A minibinder for a TlpA family disulfide reductase

The target was a TlpA family protein disulfide reductase from Thermomonas, a relative of thioredoxin.

Target sequence: MRDADKHYFPITTLLVDPGEPLPDFRVGGGLARFRGGPLLVNLYSAHCPPCLREIPVLNAFLRDAEAVHVVAISVDDVEETARLAPRLGLAWPIVAPGEDYAYRELGIEGIPAFLLLDAHGRLLASTYANQVADATGEVTLAGLRAWIRHFLPPSTLRKAQPGEGMSAMRQR

Starting binder, 65 residues: MSLEELFRRHLEEMREYLGEEDAERSQERFKRAVEKGEVERYSKYLSPEGLNEFLRLVREYRRRN

Predicted complex (target, then binder):
Amino acid sequence: MRDADKHYFPITTLLVDPGEPLPDFRVGGGLARFRGGPLLVNLYSAHCPPCLREIPVLNAFLRDAEAVHVVAISVDDVEETARLAPRLGLAWPIVAPGEDYAYRELGIEGIPAFLLLDAHGRLLASTYANQVADATGEVTLAGLRAWIRHFLPPSTLRKAQPGEGMSAMRQR
Amino acid sequence: MSLEELFRRHLEEMREYLGEEDAERSQERFKRAVEKGEVERYSKYLSPEGLNEFLRLVREYRRRN
């Protein structure tokens, strides 16, 4: 039994149900190269101030070896994404399938947003950034980790680790 | 405070990340969304109090324009 109904609400407009794969896309090779473990997806735009304020936390999460793969989906077009992302310092792999993928095919209505997929690419959970933020409204590493751990089997993470030790090391 | 002041603050924040030209593009996108009433994308990352104030300002701006 999960505590999702107590602490977390899904994106209610999402057109993908839990247990389903995300819609395919070809730009950037799709999501296939991120298989092999749980996948954390961040949806962002370079024109979204709260998305940009989260970048240091996203980069810190990448160094937090919880055996969770990462990818950022940009809603900007591919040219603008490629031009701006290096200036922002985002260290995550980035794909840019276009805004219609996020807003029409996935059915999100805003950003920043996060999706969590299992190792087979099936949806486990979805949230807007406000549910992984602290009292000041800023996304935190602890908030992201708490959300992810809520939806992933604890025994899977513990057996796959050295993640708990690596997480402590990366907090530096 | 006014919505025009919010647009200026948004521009200033984006300028720090994107530089002058891209920050102005970002502000133009924001203004256009407000004028069309397509502001839900911007509302999802606000606190409940901030959201209520933002939507009130948007409605008043659109009534005047």

The site lay around the target's His47, Cys48, Pro49 and Pro50. Nearby Leu52 and Pro112 added nonpolar surface, Arg53, Arg83 and Arg87 supplied positive charge, and Asp76, Glu80, Glu99 and Glu109 supplied negative charge. All structures and binding effects described here were inferred by computation, not measured. Each candidate was made from the running best, initially the starting binder, and compared with it.

1. Glutamine in place of Asp22, with methionine in place of Tyr45, was predicted to be harmful. Asp22, in the binder's second helix, had formed salt bridges with target Arg83 and Arg87, while the loop residue Tyr45 had rested on target Pro50 and Pro112. The candidate could not be placed reliably on the target. Losing either the charge or an aromatic ring, a good partner for proline, may have been responsible.

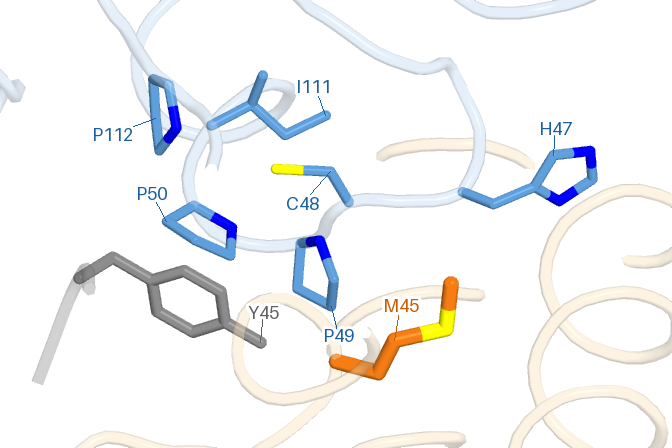
Methionine (orange, new) in place of Tyr45 (gray, old), overlaid on the earlier pose near target Pro50 and Pro112 (blue). Only one of the repeated predictions is pictured each time, with dashes for its possible hydrogen bonds; some don't hold up in repeat predictions, and the text doesn't count them.

2. Alanine in place of Leu18 and histidine in place of Arg41 were together predicted to be harmful. In the first helix, the backbone of Leu18 had hydrogen-bonded to target Arg87. In the third, Arg41 had paired with target Glu99, lain against Tyr103 and Gly110, and bonded backbone to backbone with Glu109. No dependable complex emerged. Histidine, shorter and mostly neutral, was probably a poor partner for Glu99.

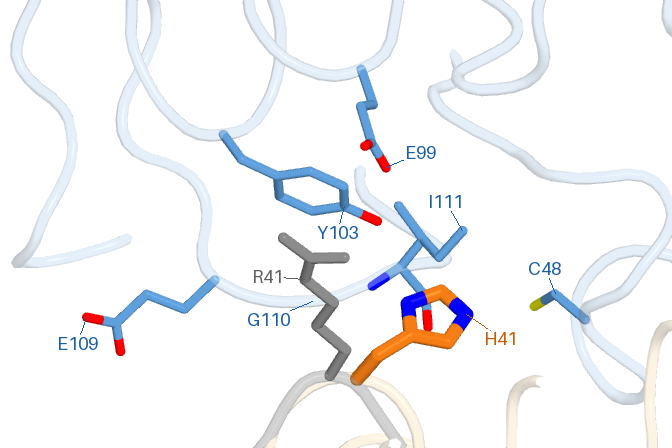
Histidine in place of Arg41, overlaid on the earlier pose near target Glu99, Tyr103 and Glu109.

3. Proline in place of Asp22, with alanine in place of Ser26, was computed to be harmful. Ser26 had sat against target His47 and hydrogen-bonded to its backbone. The new binding geometry was uncertain, but alanine has no hydroxyl, and proline both removed the charge facing the target's arginines and may have distorted the second helix.

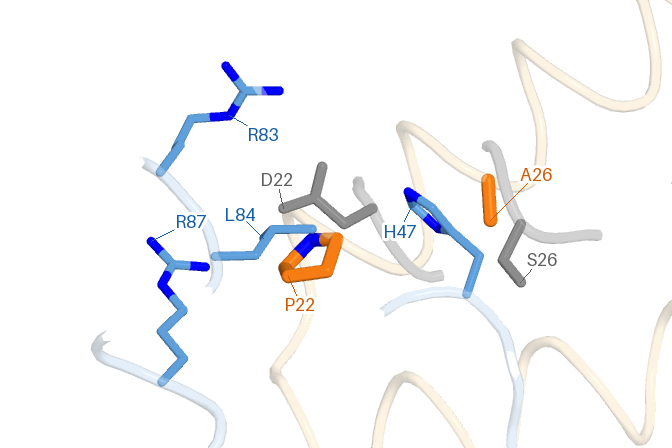
Proline in place of Asp22 and alanine in place of Ser26, with target His47, Arg83 and Arg87.

4. For glutamate in place of Leu18 and phenylalanine in place of Arg41, the predicted effect was harmful. Glutamate might in principle have paired with target Arg87, and phenylalanine stacked on Tyr103, but no trustworthy model supported either contact. The pair gave up a nonpolar side chain and the charged partner of target Glu99, both plausible costs.

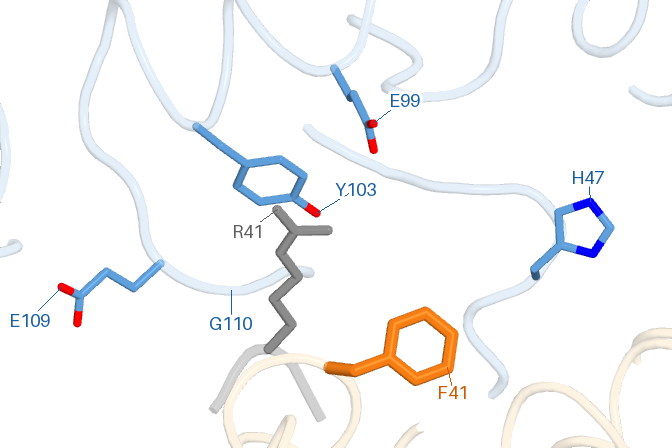
Phenylalanine in place of Arg41, overlaid on the earlier pose near target Glu99 and Tyr103.

5. Alanine in place of Leu18, combined with serine in place of Asp22, was predicted to be harmful. Both original residues had engaged target Arg87, and the candidate's position was unresolved. Alanine can make the same backbone hydrogen bond as leucine, so lost bulk or serine's lack of charge seemed likelier causes.

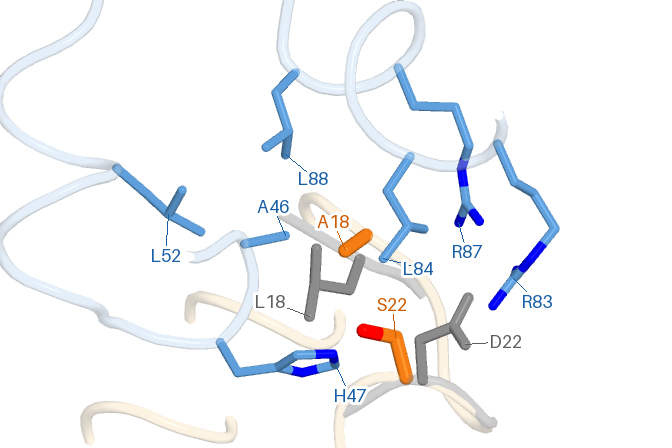
Alanine in place of Leu18 and serine in place of Asp22, overlaid on the earlier pose near target Arg83, Leu84 and Arg87.

6. Phenylalanine in place of Leu18 and methionine in place of Asp22 were modelled as harmful. No clear binding mode was found. Although target Leu84 and Leu88 lay nearby, extra nonpolar bulk apparently could not stand in for the salt bridges to Arg83 and Arg87.

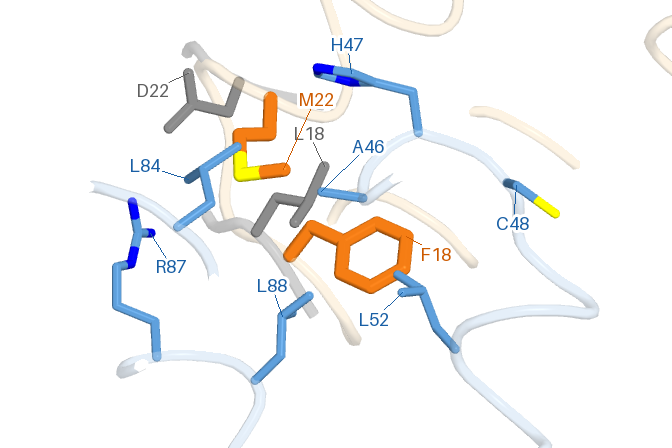
Phenylalanine in place of Leu18 and methionine in place of Asp22, overlaid on the earlier pose near target Leu84, Arg87 and Leu88.

7. Tyrosine in place of Glu13, with glutamine in place of Ser26, was predicted to be harmful. Glu13, in the first helix, had touched target Pro49 and formed a salt bridge with Arg53. Tyrosine could not supply that charge, and glutamine was perhaps too long for the space beside target His47, though the model was too uncertain to show this.

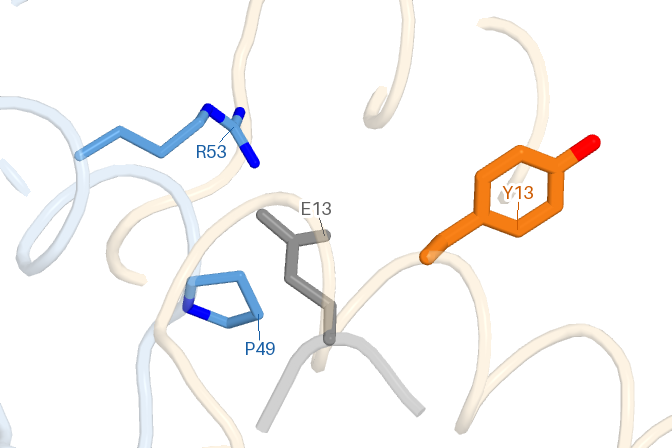
Tyrosine in place of Glu13, overlaid on the earlier pose near target Pro49 and Arg53.

8. Phenylalanine in place of both Leu18 and Tyr45 was expected to be harmful. These fairly conservative replacements left no reliable arrangement to inspect. A ring remained available for target Pro50 and Pro112, so the cost may have come from the missing hydroxyl or from the larger side chain at binder position 18.

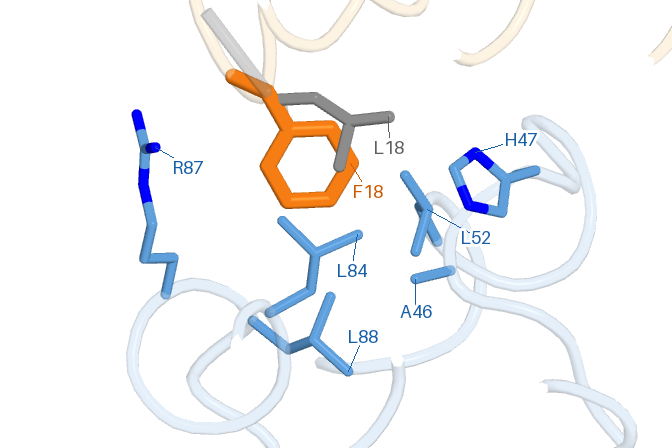
Phenylalanine in place of Leu18, with target Leu52, Leu84, Arg87 and Leu88.

9. Arginine in place of Met14, with tyrosine in place of Leu18, was predicted to be harmful. Met14 had fitted against target His47 and Pro49, a surface suited to a flexible nonpolar chain. A positive charge there may have been unwelcome, but the new contacts were undetermined. Leu18 had never been changed alone, so its share remained unknown.

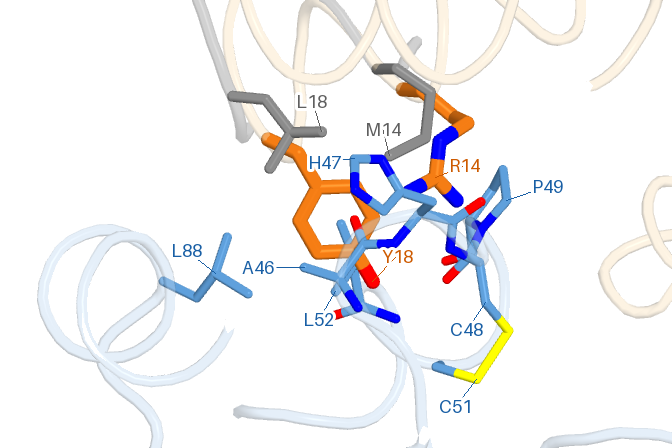
Arginine in place of Met14 and tyrosine in place of Leu18, overlaid on the earlier pose near target His47, Pro49 and Leu52.

10. Alanine in place of Val39, with glycine in place of Lys44, was predicted to be helpful, and this candidate became the running best. Position 39, in the third helix, had no lasting target contact before or after. The loop residue Lys44 had leaned on target Glu109, Gly110 and Tyr128, whereas glycine only grazed Ile111. Elsewhere, binder Glu13 gained packing against target Arg53. Glycine's flexibility may have let the loop settle more comfortably, but the contacts did not clearly explain the gain or assign it to one replacement.

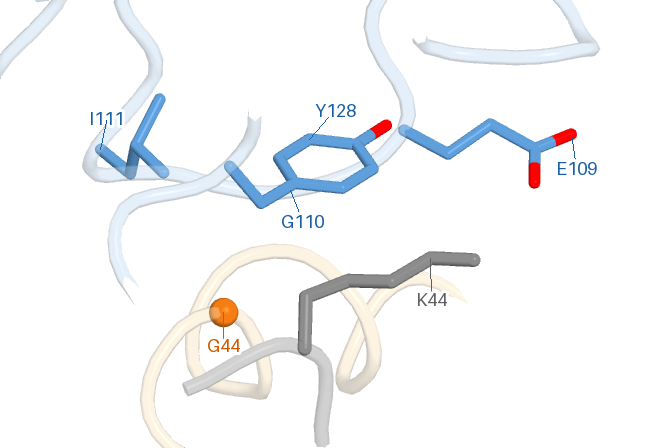
Glycine in place of Lys44, with target Glu109, Gly110, Ile111 and Tyr128.

11. Serine in place of Glu40 and arginine in place of Leu51 were predicted to be very helpful, and both joined Ala39 and Gly44 in the running best. Leu51, in the fourth helix, had made no stable target contact, but arginine reached Glu109 to form a salt bridge. Binder position 40 brushed target Glu109 and Gly110 in both forms, so serine may have relieved repulsion between the two acids. Binder Gly44 also gained a backbone hydrogen bond with target Ala129, while binder Arg29 lost its salt bridge with target Asp76. Better charge matching around Glu109 was a plausible joint explanation.

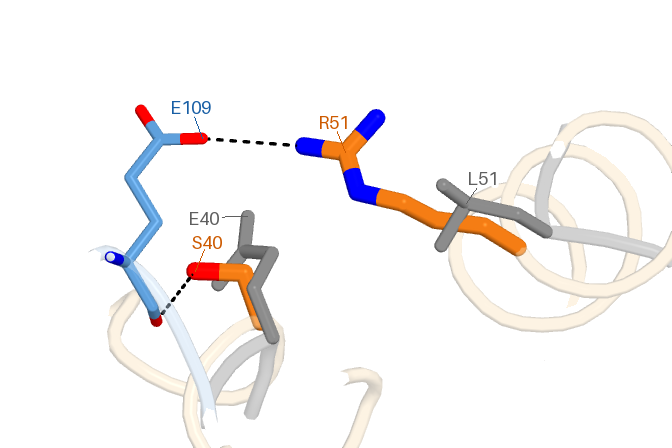
Serine in place of Glu40 and arginine in place of Leu51, with target Glu109.

12. Phenylalanine in place of His10, with leucine in place of Ser43, was computed to be harmful. Either ring at position 10 lay on target Pro49, and the loop leucine added only a faint touch on Pro50 to that on Ile111. Elsewhere, binder Ser26 lost its hydrogen bond to target His47, Tyr45 its packing on target Pro112, and Arg51 its salt bridge with target Glu109. The added bulk may have shifted the binder's seating.

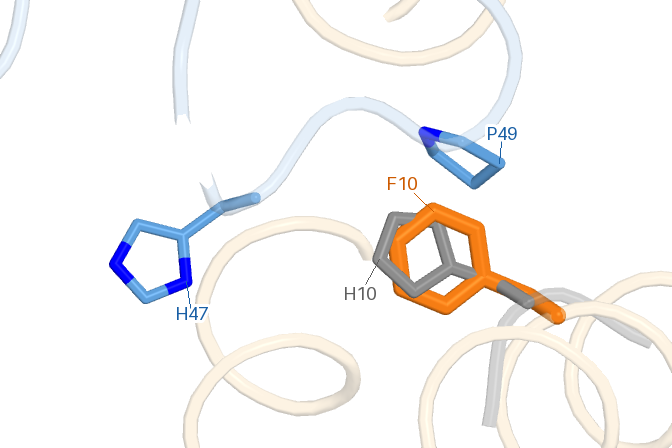
Phenylalanine in place of His10, with target His47 and Pro49.

13. Alanine in place of Asp22 and lysine in place of Arg25 were predicted to be very harmful. The salt bridges to target Arg83 and Arg87 gave way to glancing contact with His47 and Arg87. Lysine, like the arginine before it, held a positive charge near target Arg83, now without Asp22 to offset it. This suggested a need for the acid, consistent with every candidate that had removed it, although none did so in isolation.

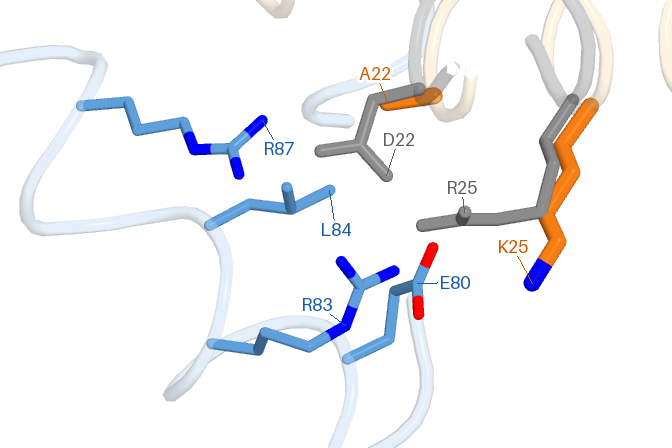
Alanine in place of Asp22 and lysine in place of Arg25, with target Arg83 and Arg87.

14. With phenylalanine in place of His10 and lysine in place of Arg29, the predicted effect was harmful. Contact with target Pro49 persisted. In the running best, Arg29 of the second helix had paired with target Glu80 and both hydrogen-bonded to and rested on His47. Lysine kept only the packing, perhaps because it lacks arginine's broad set of hydrogen-bond donors. Binder Ser26 also lost its bond to target His47, as in the other Phe10 candidate, so either replacement could have contributed.

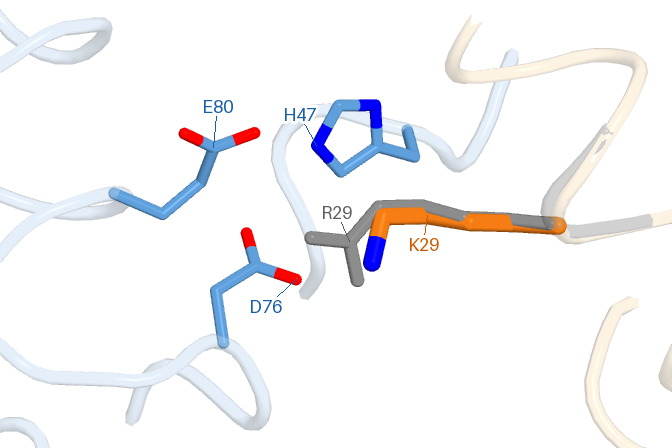
Lysine in place of Arg29, with target His47, Asp76 and Glu80.

15. Tryptophan in place of Gly44, with lysine in place of Arg51, was predicted to be severely harmful. Lysine preserved the salt bridge with target Glu109. Gly44, however, had bonded backbone to backbone with target Ile111, Ala129 and Asn130, whereas tryptophan lay against Cys48, Pro49 and Pro50. Binder Tyr45 lost its hold on target Pro50, and binder Ser26 and Arg41 lost hydrogen bonds to target His47 and Ile111, respectively. The large ring probably displaced the loop.

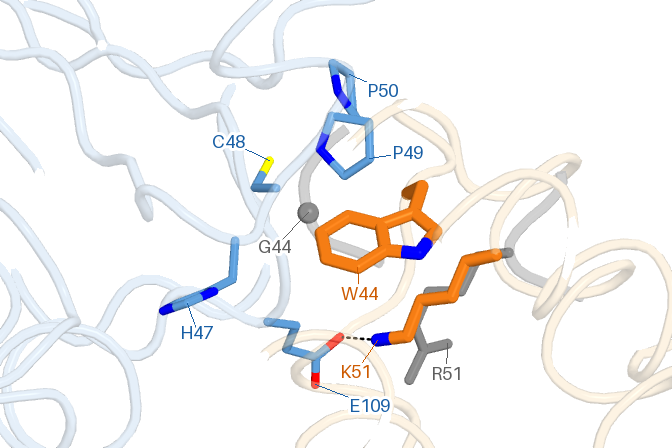
Tryptophan in place of Gly44 and lysine in place of Arg51, with the old binder overlaid on the new pose near target Cys48, Pro49, Pro50 and Glu109.

16. Aspartate in place of Glu13 and methionine in place of Leu46 were modelled as very harmful. Aspartate retained contact with target Pro49 and the salt bridge with Arg53, but no longer packed against that arginine. Loop position 46 skimmed target Asn130 in either form, and binder Ser26 lost its hydrogen bond to target His47. The shorter acid may have pulled the helices out of position, though these modest changes did not fully explain so large an effect.

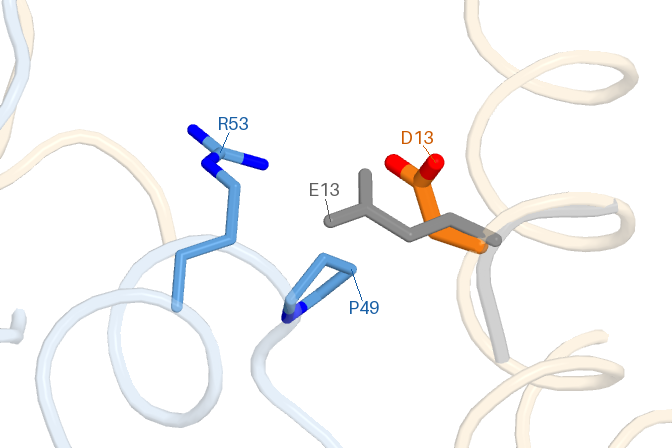
Aspartate in place of Glu13, with target Pro49 and Arg53.

The best design overall was candidate 11, predicted to be far better than the start. It carried alanine in place of Val39, serine in place of Glu40, glycine in place of Lys44 and arginine in place of Leu51.

Final binder: MSLEELFRRHLEEMREYLGEEDAERSQERFKRAVEKGEASRYSGYLSPEGRNEFLRLVREYRRRN

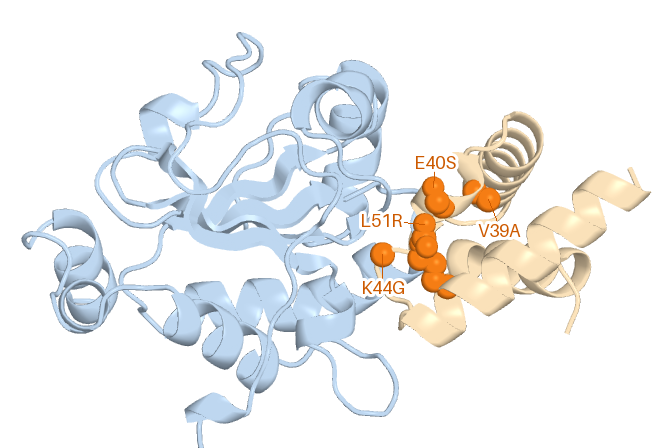
The final complex, with the target pale blue, the binder pale orange and side chains that differ from the start shown as orange spheres.

The predictions favored a binder that met this target's charges with opposite ones: Glu13 for target Arg53, Asp22 for target Arg83 and Arg87, and arginines at 29, 41 and 51 for target Glu80, Glu99 and Glu109, respectively. The binder's His10, Met14, Tyr17 and Tyr45 covered the target's prolines and Leu52. Small residues were favored against the target's backbone, with Ser26 bonding to His47 and Gly44 to Ile111, Ala129 and Asn130, and a neutral residue at binder position 40 seemed to suit nearby Glu109. The predictions disfavored removing the acid at binder position 22, shortening or neutralizing that at 13, replacing Leu18 or Arg41, and adding bulk at 10, 43 or 44. Because all replacements came in pairs, each preference at a single position remained an inference.